# Designing a minibinder for peptide deformylase

The target is bacterial peptide deformylase.

Target sequence: MAVRAIVVYPHPVLTTPTREVETVDDDLRALVDDMIETMRAERGVGLAANQVGQSVRLMVVDVSAGEDPEALTVLVNPRVVETSGRQNGEEGCLSFPGIFENITRPQRVVVEATRLDGQSVRVEGEDFFARALLHEIDHLDGIVFLQRMSPLKRRLVQRQIRRLEQAGQWPESVMPDATASTEG

Starting binder sequence: GDDDDLDEEIEERLVRILEEFLRTGREEILNKVVNRLRKYNPNPQYEYAAKYLAKKAGKDPRKAAKRMARVLIRFFGPILSRKQLLAVLRQ

Predicted starting complex, target first:
Amino acid sequence: MAVRAIVVYPHPVLTTPTREVETVDDDLRALVDDMIETMRAERGVGLAANQVGQSVRLMVVDVSAGEDPEALTVLVNPRVVETSGRQNGEEGCLSFPGIFENITRPQRVVVEATRLDGQSVRVEGEDFFARALLHEIDHLDGIVFLQRMSPLKRRLVQRQIRRLEQAGQWPESVMPDATASTEG
Amino acid sequence: GDDDDLDEEIEERLVRILEEFLRTGREEILNKVVNRLRKYNPNPQYEYAAKYLAKKAGKDPRKAAKRMARVLIRFFGPILSRKQLLAVLRQ
């Protein structure tokens, strides 16, 4: 069980659709454990596998921020089967540190997926849970929340990121583990 | 150490405020804390998570208040000094 580095925009793994999982095996379960630990360490409420460099259709969501074990949701091969309503609210993303923007989402979503025990599940979310589910499913489809912004806001945010990067204030790959040493 | 003891004091104060919110249903109690915290960090996840936990309070508002307090301290403890956190909790 280990904290994994978060991949930040504009790395291409974030804009490439993930591969579906063929089999729920012990390697996938180990990745889930790492993703949960990473989400907790980064103080996030959701994480998609491609955000840790693993291009597989796997996500975790915990809208309780770790305070309610029943809120932890682990979904394999999720797909949206129904949406209704609208909500507007701020979103942030671990792959866009320091960027917060209003994003319009459906108020309600129904997701079909596979659980880690291999059984099918149907998850219904409303309000914040719906927002979190849709945000992470977007990641798995290769869609970053920048693409959900208006064209003007998207361009302004992209310019902001370029300025931060040029000033050395946009993160490079950060590996918060013991293997940060270089090879020579 | 001293920081651990001070964190417990801050947490208990926040628990009492949040428990009052949960027992009375007075949204302005929670909103006052959240609005003060927003001045330091615009991240909405702490507000969303706290509101989720409030809805799940059920028959144990003190337990829910403790969970909400831990969320808020986790999000702001690394960022805010003890003095700033105490200011957030004042009337």

All structures and binding effects described here are computed, not measured.

## 1. Leu89Val

Binder Leu89, in helix 5, makes no lasting contact with the target. Does shortening it to valine matter?

Prediction: The substitution is computed to be neutral, and the starting design remains the running best. Valine also stays clear of the target, which probably explains why.

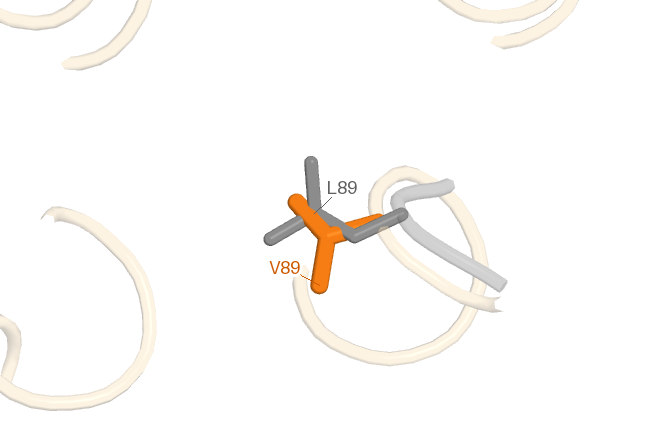
Leu89Val, with the old side chain gray and the new one orange; target residues, blue in close-ups, are too distant to appear. The close-ups each come from a single predicted structure, whose polar contacts are dashed; only those that persist from model to model count as bonds in the text.

## 2. Pro78Leu

Binder Pro78, in helix 4, only grazes target Arg43. What does a larger leucine do?

Prediction: It is predicted to diminish binding. Leucine does rest against target Arg43, so the contacts leave the decline unexplained.

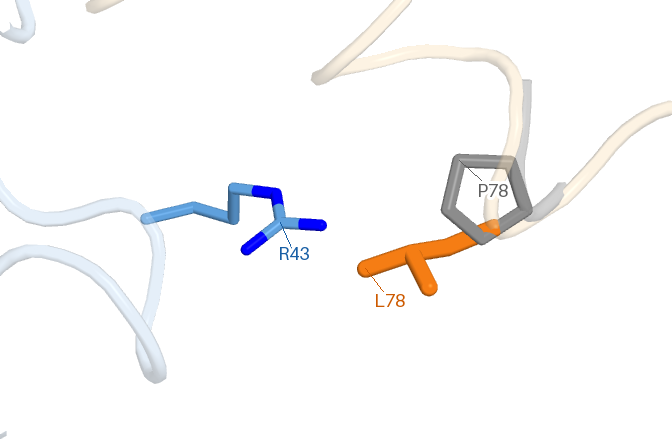
Pro78Leu beside target Arg43.

## 3. Tyr48Leu

In helix 3, binder Tyr48 hydrogen-bonds to the backbone of target Glu90 and leans on target Phe128. Can leucine stand in?

Prediction: Leucine is predicted to be tolerated, though it is not adopted. It keeps the Phe128 contact without the hydrogen bond, suggesting that the bond is dispensable.

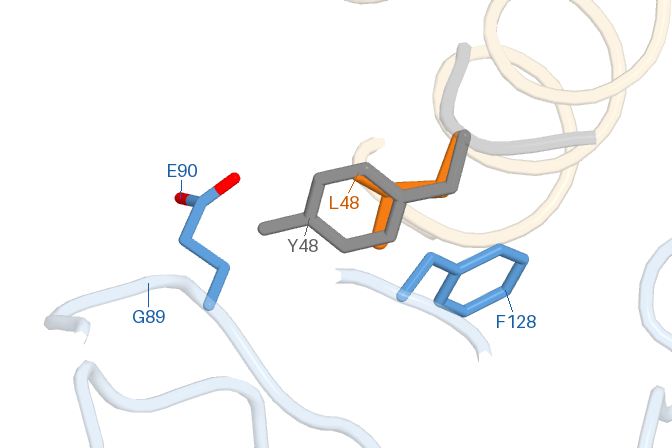
Tyr48Leu with target Gly89, Glu90 and Phe128.

## 4. Leu53His

Binder Leu53, in helix 3, lies against target Glu67. How does a polar histidine fare?

Prediction: This mutant scores below the running best. Histidine retains that contact, reaches target Ser64 and hydrogen-bonds to its backbone. Partly burying a polar ring may cost more than the bond returns.

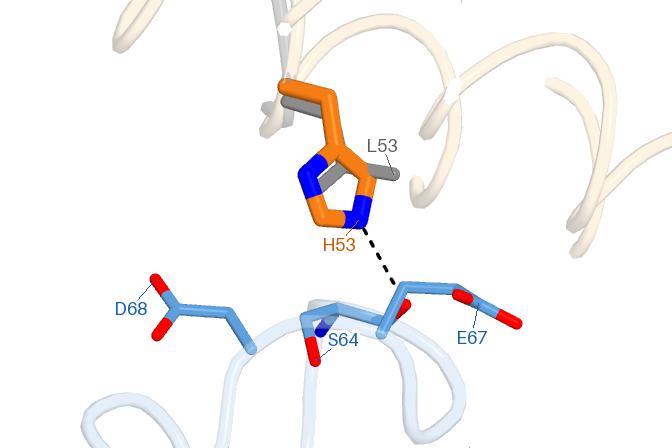
Leu53His with target Ser64, Glu67 and Asp68.

## 5. Pro42Ser and Arg70Leu

Binder loop residue Pro42 touches target Phe100, while Arg70, in helix 4, forms a salt bridge with target Glu67. What if both change?

Prediction: The pair is computed to be unfavorable. Serine merely brushes target Glu90 and Phe100, and leucine touches Glu67 without pairing with its charge. Either looser packing or the missing bridge could be responsible.

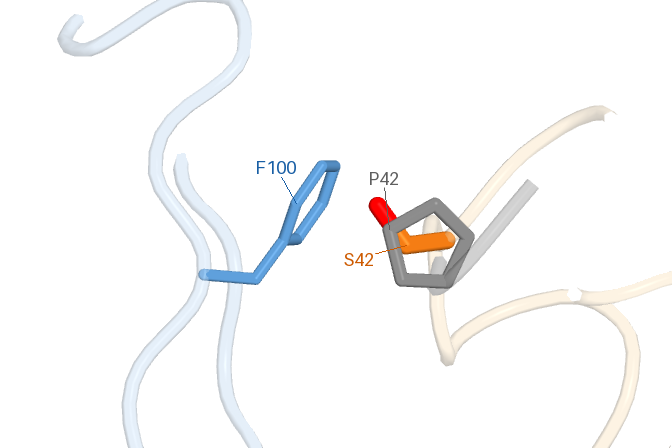
Pro42Ser beside target Phe100.

## 6. Pro44Leu, Gln45Leu and Arg74Lys

In binder helix 3, Pro44 contacts target Glu90 and Phe100, and Gln45 contacts target Val45. Arg74, in helix 4, hydrogen-bonds with target Arg43 and Ala65 and pairs with Glu67. How does this triple substitution compare?

Prediction: It scores below the running best. Binder Leu44 loses Phe100, Leu45 adds target Gly44 and Phe128, and Lys74 gives up the Arg43 bond. Binder Tyr48 also loses its hydrogen bond. Removing proline may unsettle the start of helix 3, but no substitution is isolated.

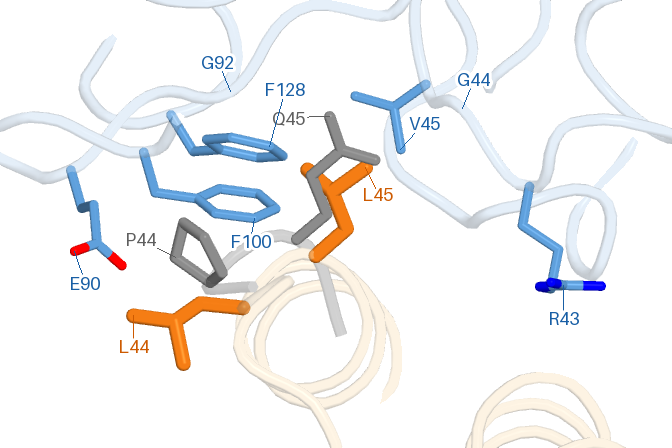
Gln45Leu and Pro44Leu near target Gly44, Val45, Glu90, Phe100 and Phe128.

## 7. Pro42Glu, Arg67Lys and Arg70Gln

Binder Pro42 meets target Phe100. In helix 4, binder Arg67 hydrogen-bonds to the backbone of target Glu67, whose charge pairs with binder Arg70. What follows from replacing all three?

Prediction: The mutant is predicted to diminish binding sharply. Each new side chain still touches its partner, but the hydrogen bond and salt bridge vanish. A looser hold on target Glu67 is a plausible cause.

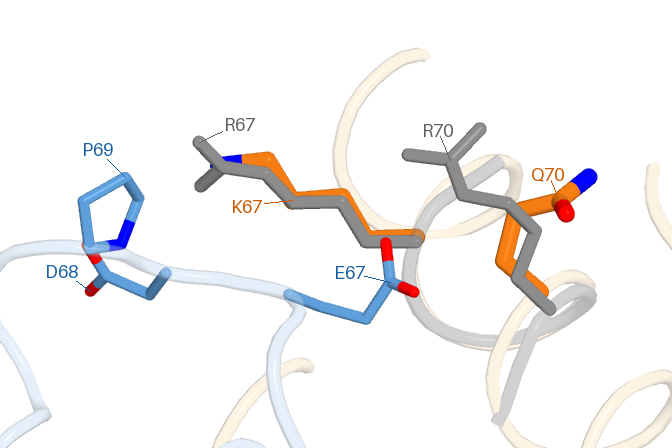
Arg67Lys and Arg70Gln with target Glu67, Asp68 and Pro69.

## 8. Val71Glu and Arg74Glu

In binder helix 4, Val71 sits against target Ala65 and Glu67, and Arg74 engages both, along with target Arg43. What do two glutamates do here?

Prediction: They are predicted to be severely damaging. The binder cannot be placed reliably, so its new contacts are unknown. Repulsion from target Glu67 and Asp68 is a likely reason.

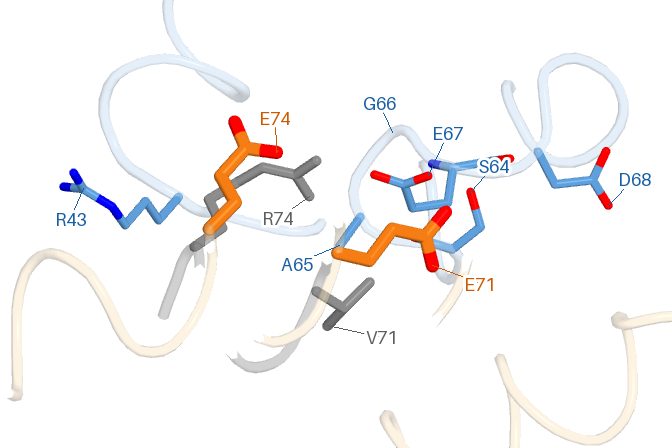
Arg74Glu and Val71Glu, overlaid on the running best's pose, near target Arg43, Ala65, Glu67 and Asp68.

## 9. Asn43Tyr and Phe75Gln

Binder loop residue Asn43 touches target Phe100, and Phe75, in helix 4, skims target Arg43 and Ala65. What comes of adding one aromatic ring and removing another?

Prediction: The combination is computed to be unfavorable. Tyrosine keeps the Phe100 contact and glutamine hydrogen-bonds to the Arg43 backbone, but binder Val71 parts from target Glu67, perhaps because helix 4 shifts.

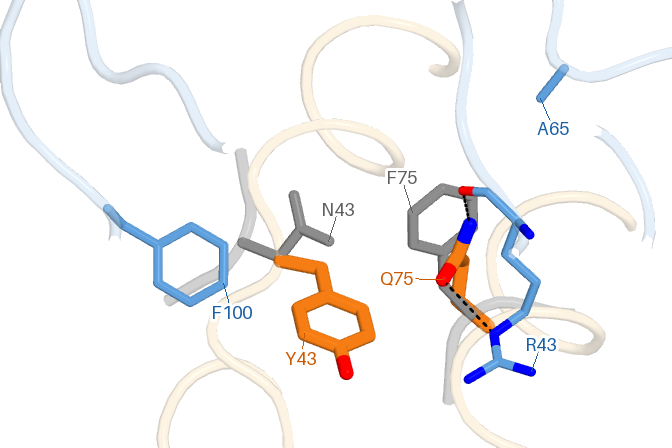
Asn43Tyr and Phe75Gln with target Arg43, Ala65 and Phe100.

## 10. Asn43Asp and Gln45Asn

Binder Asn43 and Gln45 rest on target Phe100 and Val45, respectively. What if the first becomes acidic and the second shorter?

Prediction: The pair is predicted to boost binding, and this mutant becomes the running best. Both contacts persist, and binder Pro44 gains target Glu91. Aspartate often stabilizes the start of a helix and may do so here, though either substitution could be responsible.

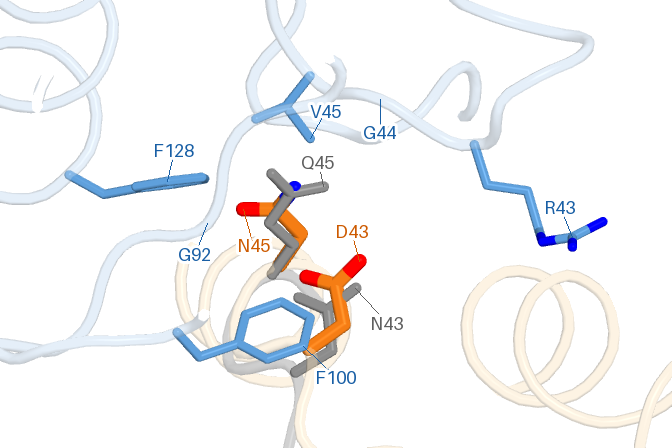
Gln45Asn and Asn43Asp near target Val45, Phe100 and Phe128.

## 11. Pro42Phe, Arg67Lys and Phe75Trp

In the new running best, Pro42 touches target Phe100, Arg67 bonds to the backbone of target Glu67, and Phe75 lies on target Arg43. How do two bulkier rings and a lysine fare?

Prediction: The mutant scores far below the running best. Both rings make only glancing contact, and lysine lets go of the target. Binder Tyr46 gains a bond to target Arg43, but binder Pro44, Val71 and Arg74 each lose packing. Arg67Lys also appears in mutant 7, which casts suspicion on it without proving it the cause.

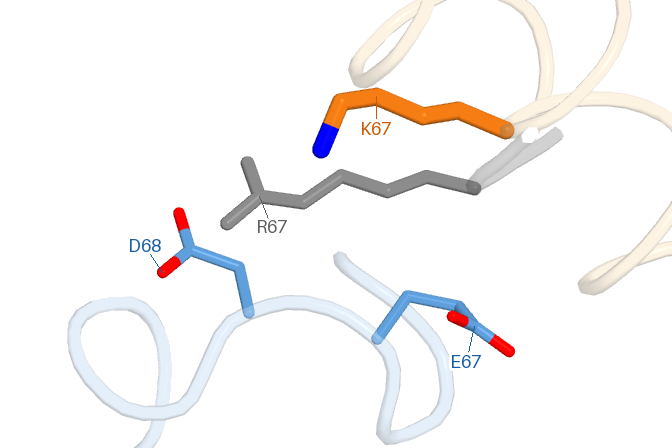
Arg67Lys with target Glu67 and Asp68.

## 12. Arg38Lys, Ala49Ser and Arg74Lys

Binder Arg38, in helix 2, has no stable target partner, while Ala49, in helix 3, touches target Ser64. Binder Arg74 engages target Arg43, Ala65 and Glu67. What do three conservative substitutions bring?

Prediction: Together they are predicted to be advantageous, and all are carried forward. Binder Lys38 stays off the interface, Lys74 keeps the Ala65 hydrogen bond and Glu67 salt bridge, and Ser49 adds a bond to the backbone of target Val63. Binder Asn45 gains target Phe128 as Pro44 loses target Glu91. The serine's bond may explain the gain, but it is not tested alone.

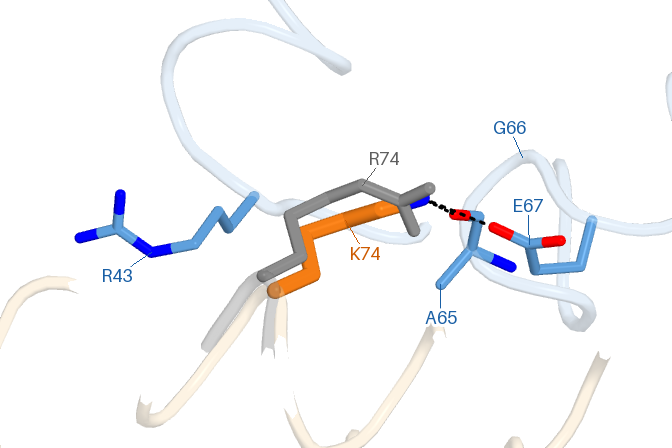
Arg74Lys with target Arg43, Ala65, Gly66 and Glu67.

## 13. Phe76Asn

Binder Phe76, in helix 4, has no persistent contact with the target. Does a small polar asparagine change anything?

Prediction: The substitution is computed to be favorable and joins the running best. Asparagine makes no lasting contact either, yet binder Pro44, Phe75 and Pro78 gain target Glu91, Ala65 and Arg43, respectively, while binder Val71 loses Ala65. The effect seems indirect, possibly a resettling of helix 4.

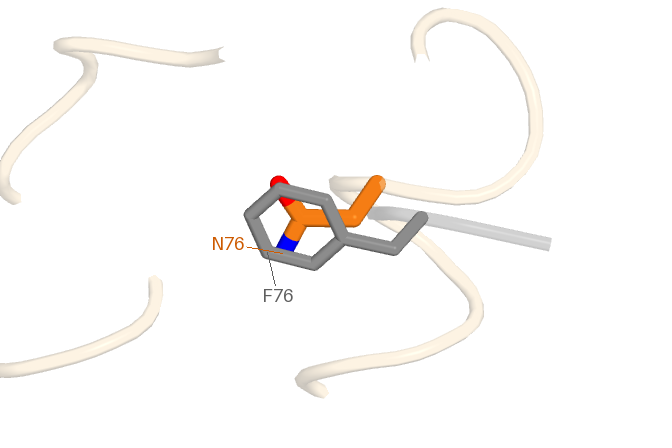
Phe76Asn, with no target residue near enough to show.

## 14. Tyr52Gln, Arg67Leu and Arg70Asp

Binder Tyr52, in helix 3, covers target Val63, Ser64 and Ala71. Binder Arg67 and Arg70 hold target Glu67, with Arg67 also touching target Asp68. What happens when all three are exchanged?

Prediction: The result is computed to be strongly unfavorable, and no dependable bound arrangement emerges. Lost aromatic packing and an acid facing the target's acidic loop could both contribute.

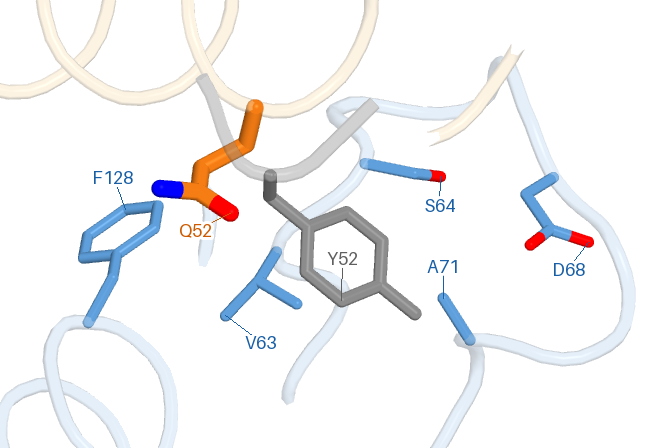
Tyr52Gln, overlaid on the running best's pose, near target Val63, Ser64, Asp68 and Ala71.

## 15. Asn45Tyr

Binder Asn45 contacts target Val45 and Phe128. What does tyrosine's longer reach do?

Prediction: The mutant scores about level with the running best, so asparagine stays. Tyrosine keeps both contacts, adds target Glu91 and Gly92, and hydrogen-bonds to the Gly92 backbone. The site apparently has room, but filling it brings no predicted gain.

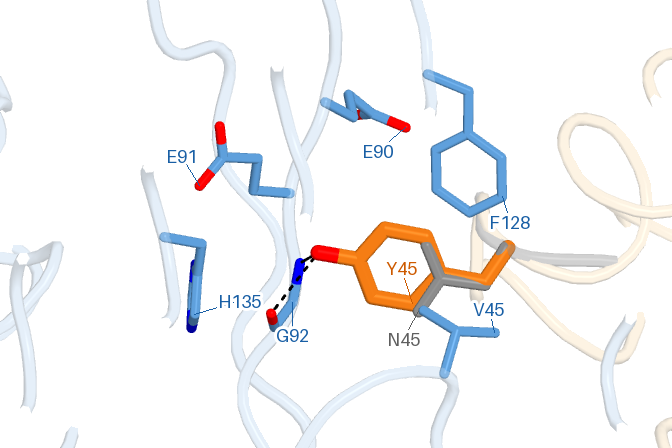
Asn45Tyr near target Val45, Glu91, Gly92 and Phe128.

## The final design and what the target wants

The overall best is mutant 13, which carries Arg38Lys, Asn43Asp, Gln45Asn, Ala49Ser, Arg74Lys and Phe76Asn. It scores far above the starting design, and its interface is predicted with confidence.

Final sequence: GDDDDLDEEIEERLVRILEEFLRTGREEILNKVVNRLKKYNPDPNYEYSAKYLAKKAGKDPRKAAKRMARVLIKFNGPILSRKQLLAVLRQ

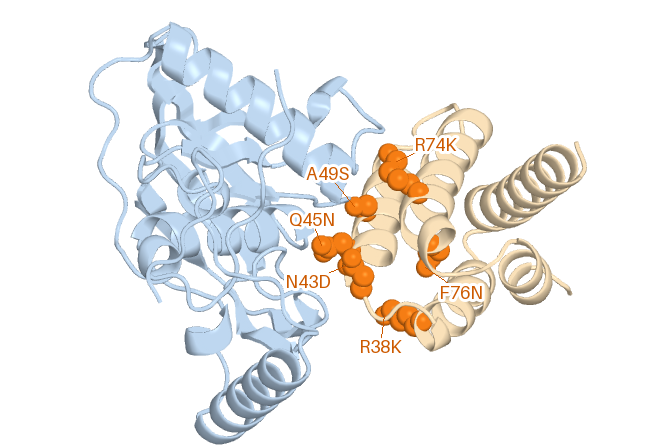
The final complex, with the target pale blue, the binder pale orange and the substituted side chains as orange spheres.

The predictions favor positive charge facing the target's acidic loop. Binder Arg67, Arg70 and Lys74 surround target Glu67, supported by nonpolar Leu53 and Val71, while binder Lys56 and Lys55 pair with target Asp68 and Asp127. Position 74 accommodates arginine or lysine, but every mutant replacing Arg67 or Arg70 scores lower, although each carries other substitutions.

Along binder helix 3, the favored design has a small hydrogen-bonding Ser49 at the backbone of target Val63, with aromatic Tyr52 packed nearby. Position 48 can offer tyrosine or leucine to target Phe128. Binder Pro42, Asp43 and Pro44 cover target Phe100, and position 45 accepts asparagine or tyrosine. Off the interface, asparagine is preferred to phenylalanine at 76.

The predictions argue against acids on the binder face that meets target Glu67, histidine at 53 and leucine at 78. They also caution against judging by added contacts, since several mutants gain them without improving.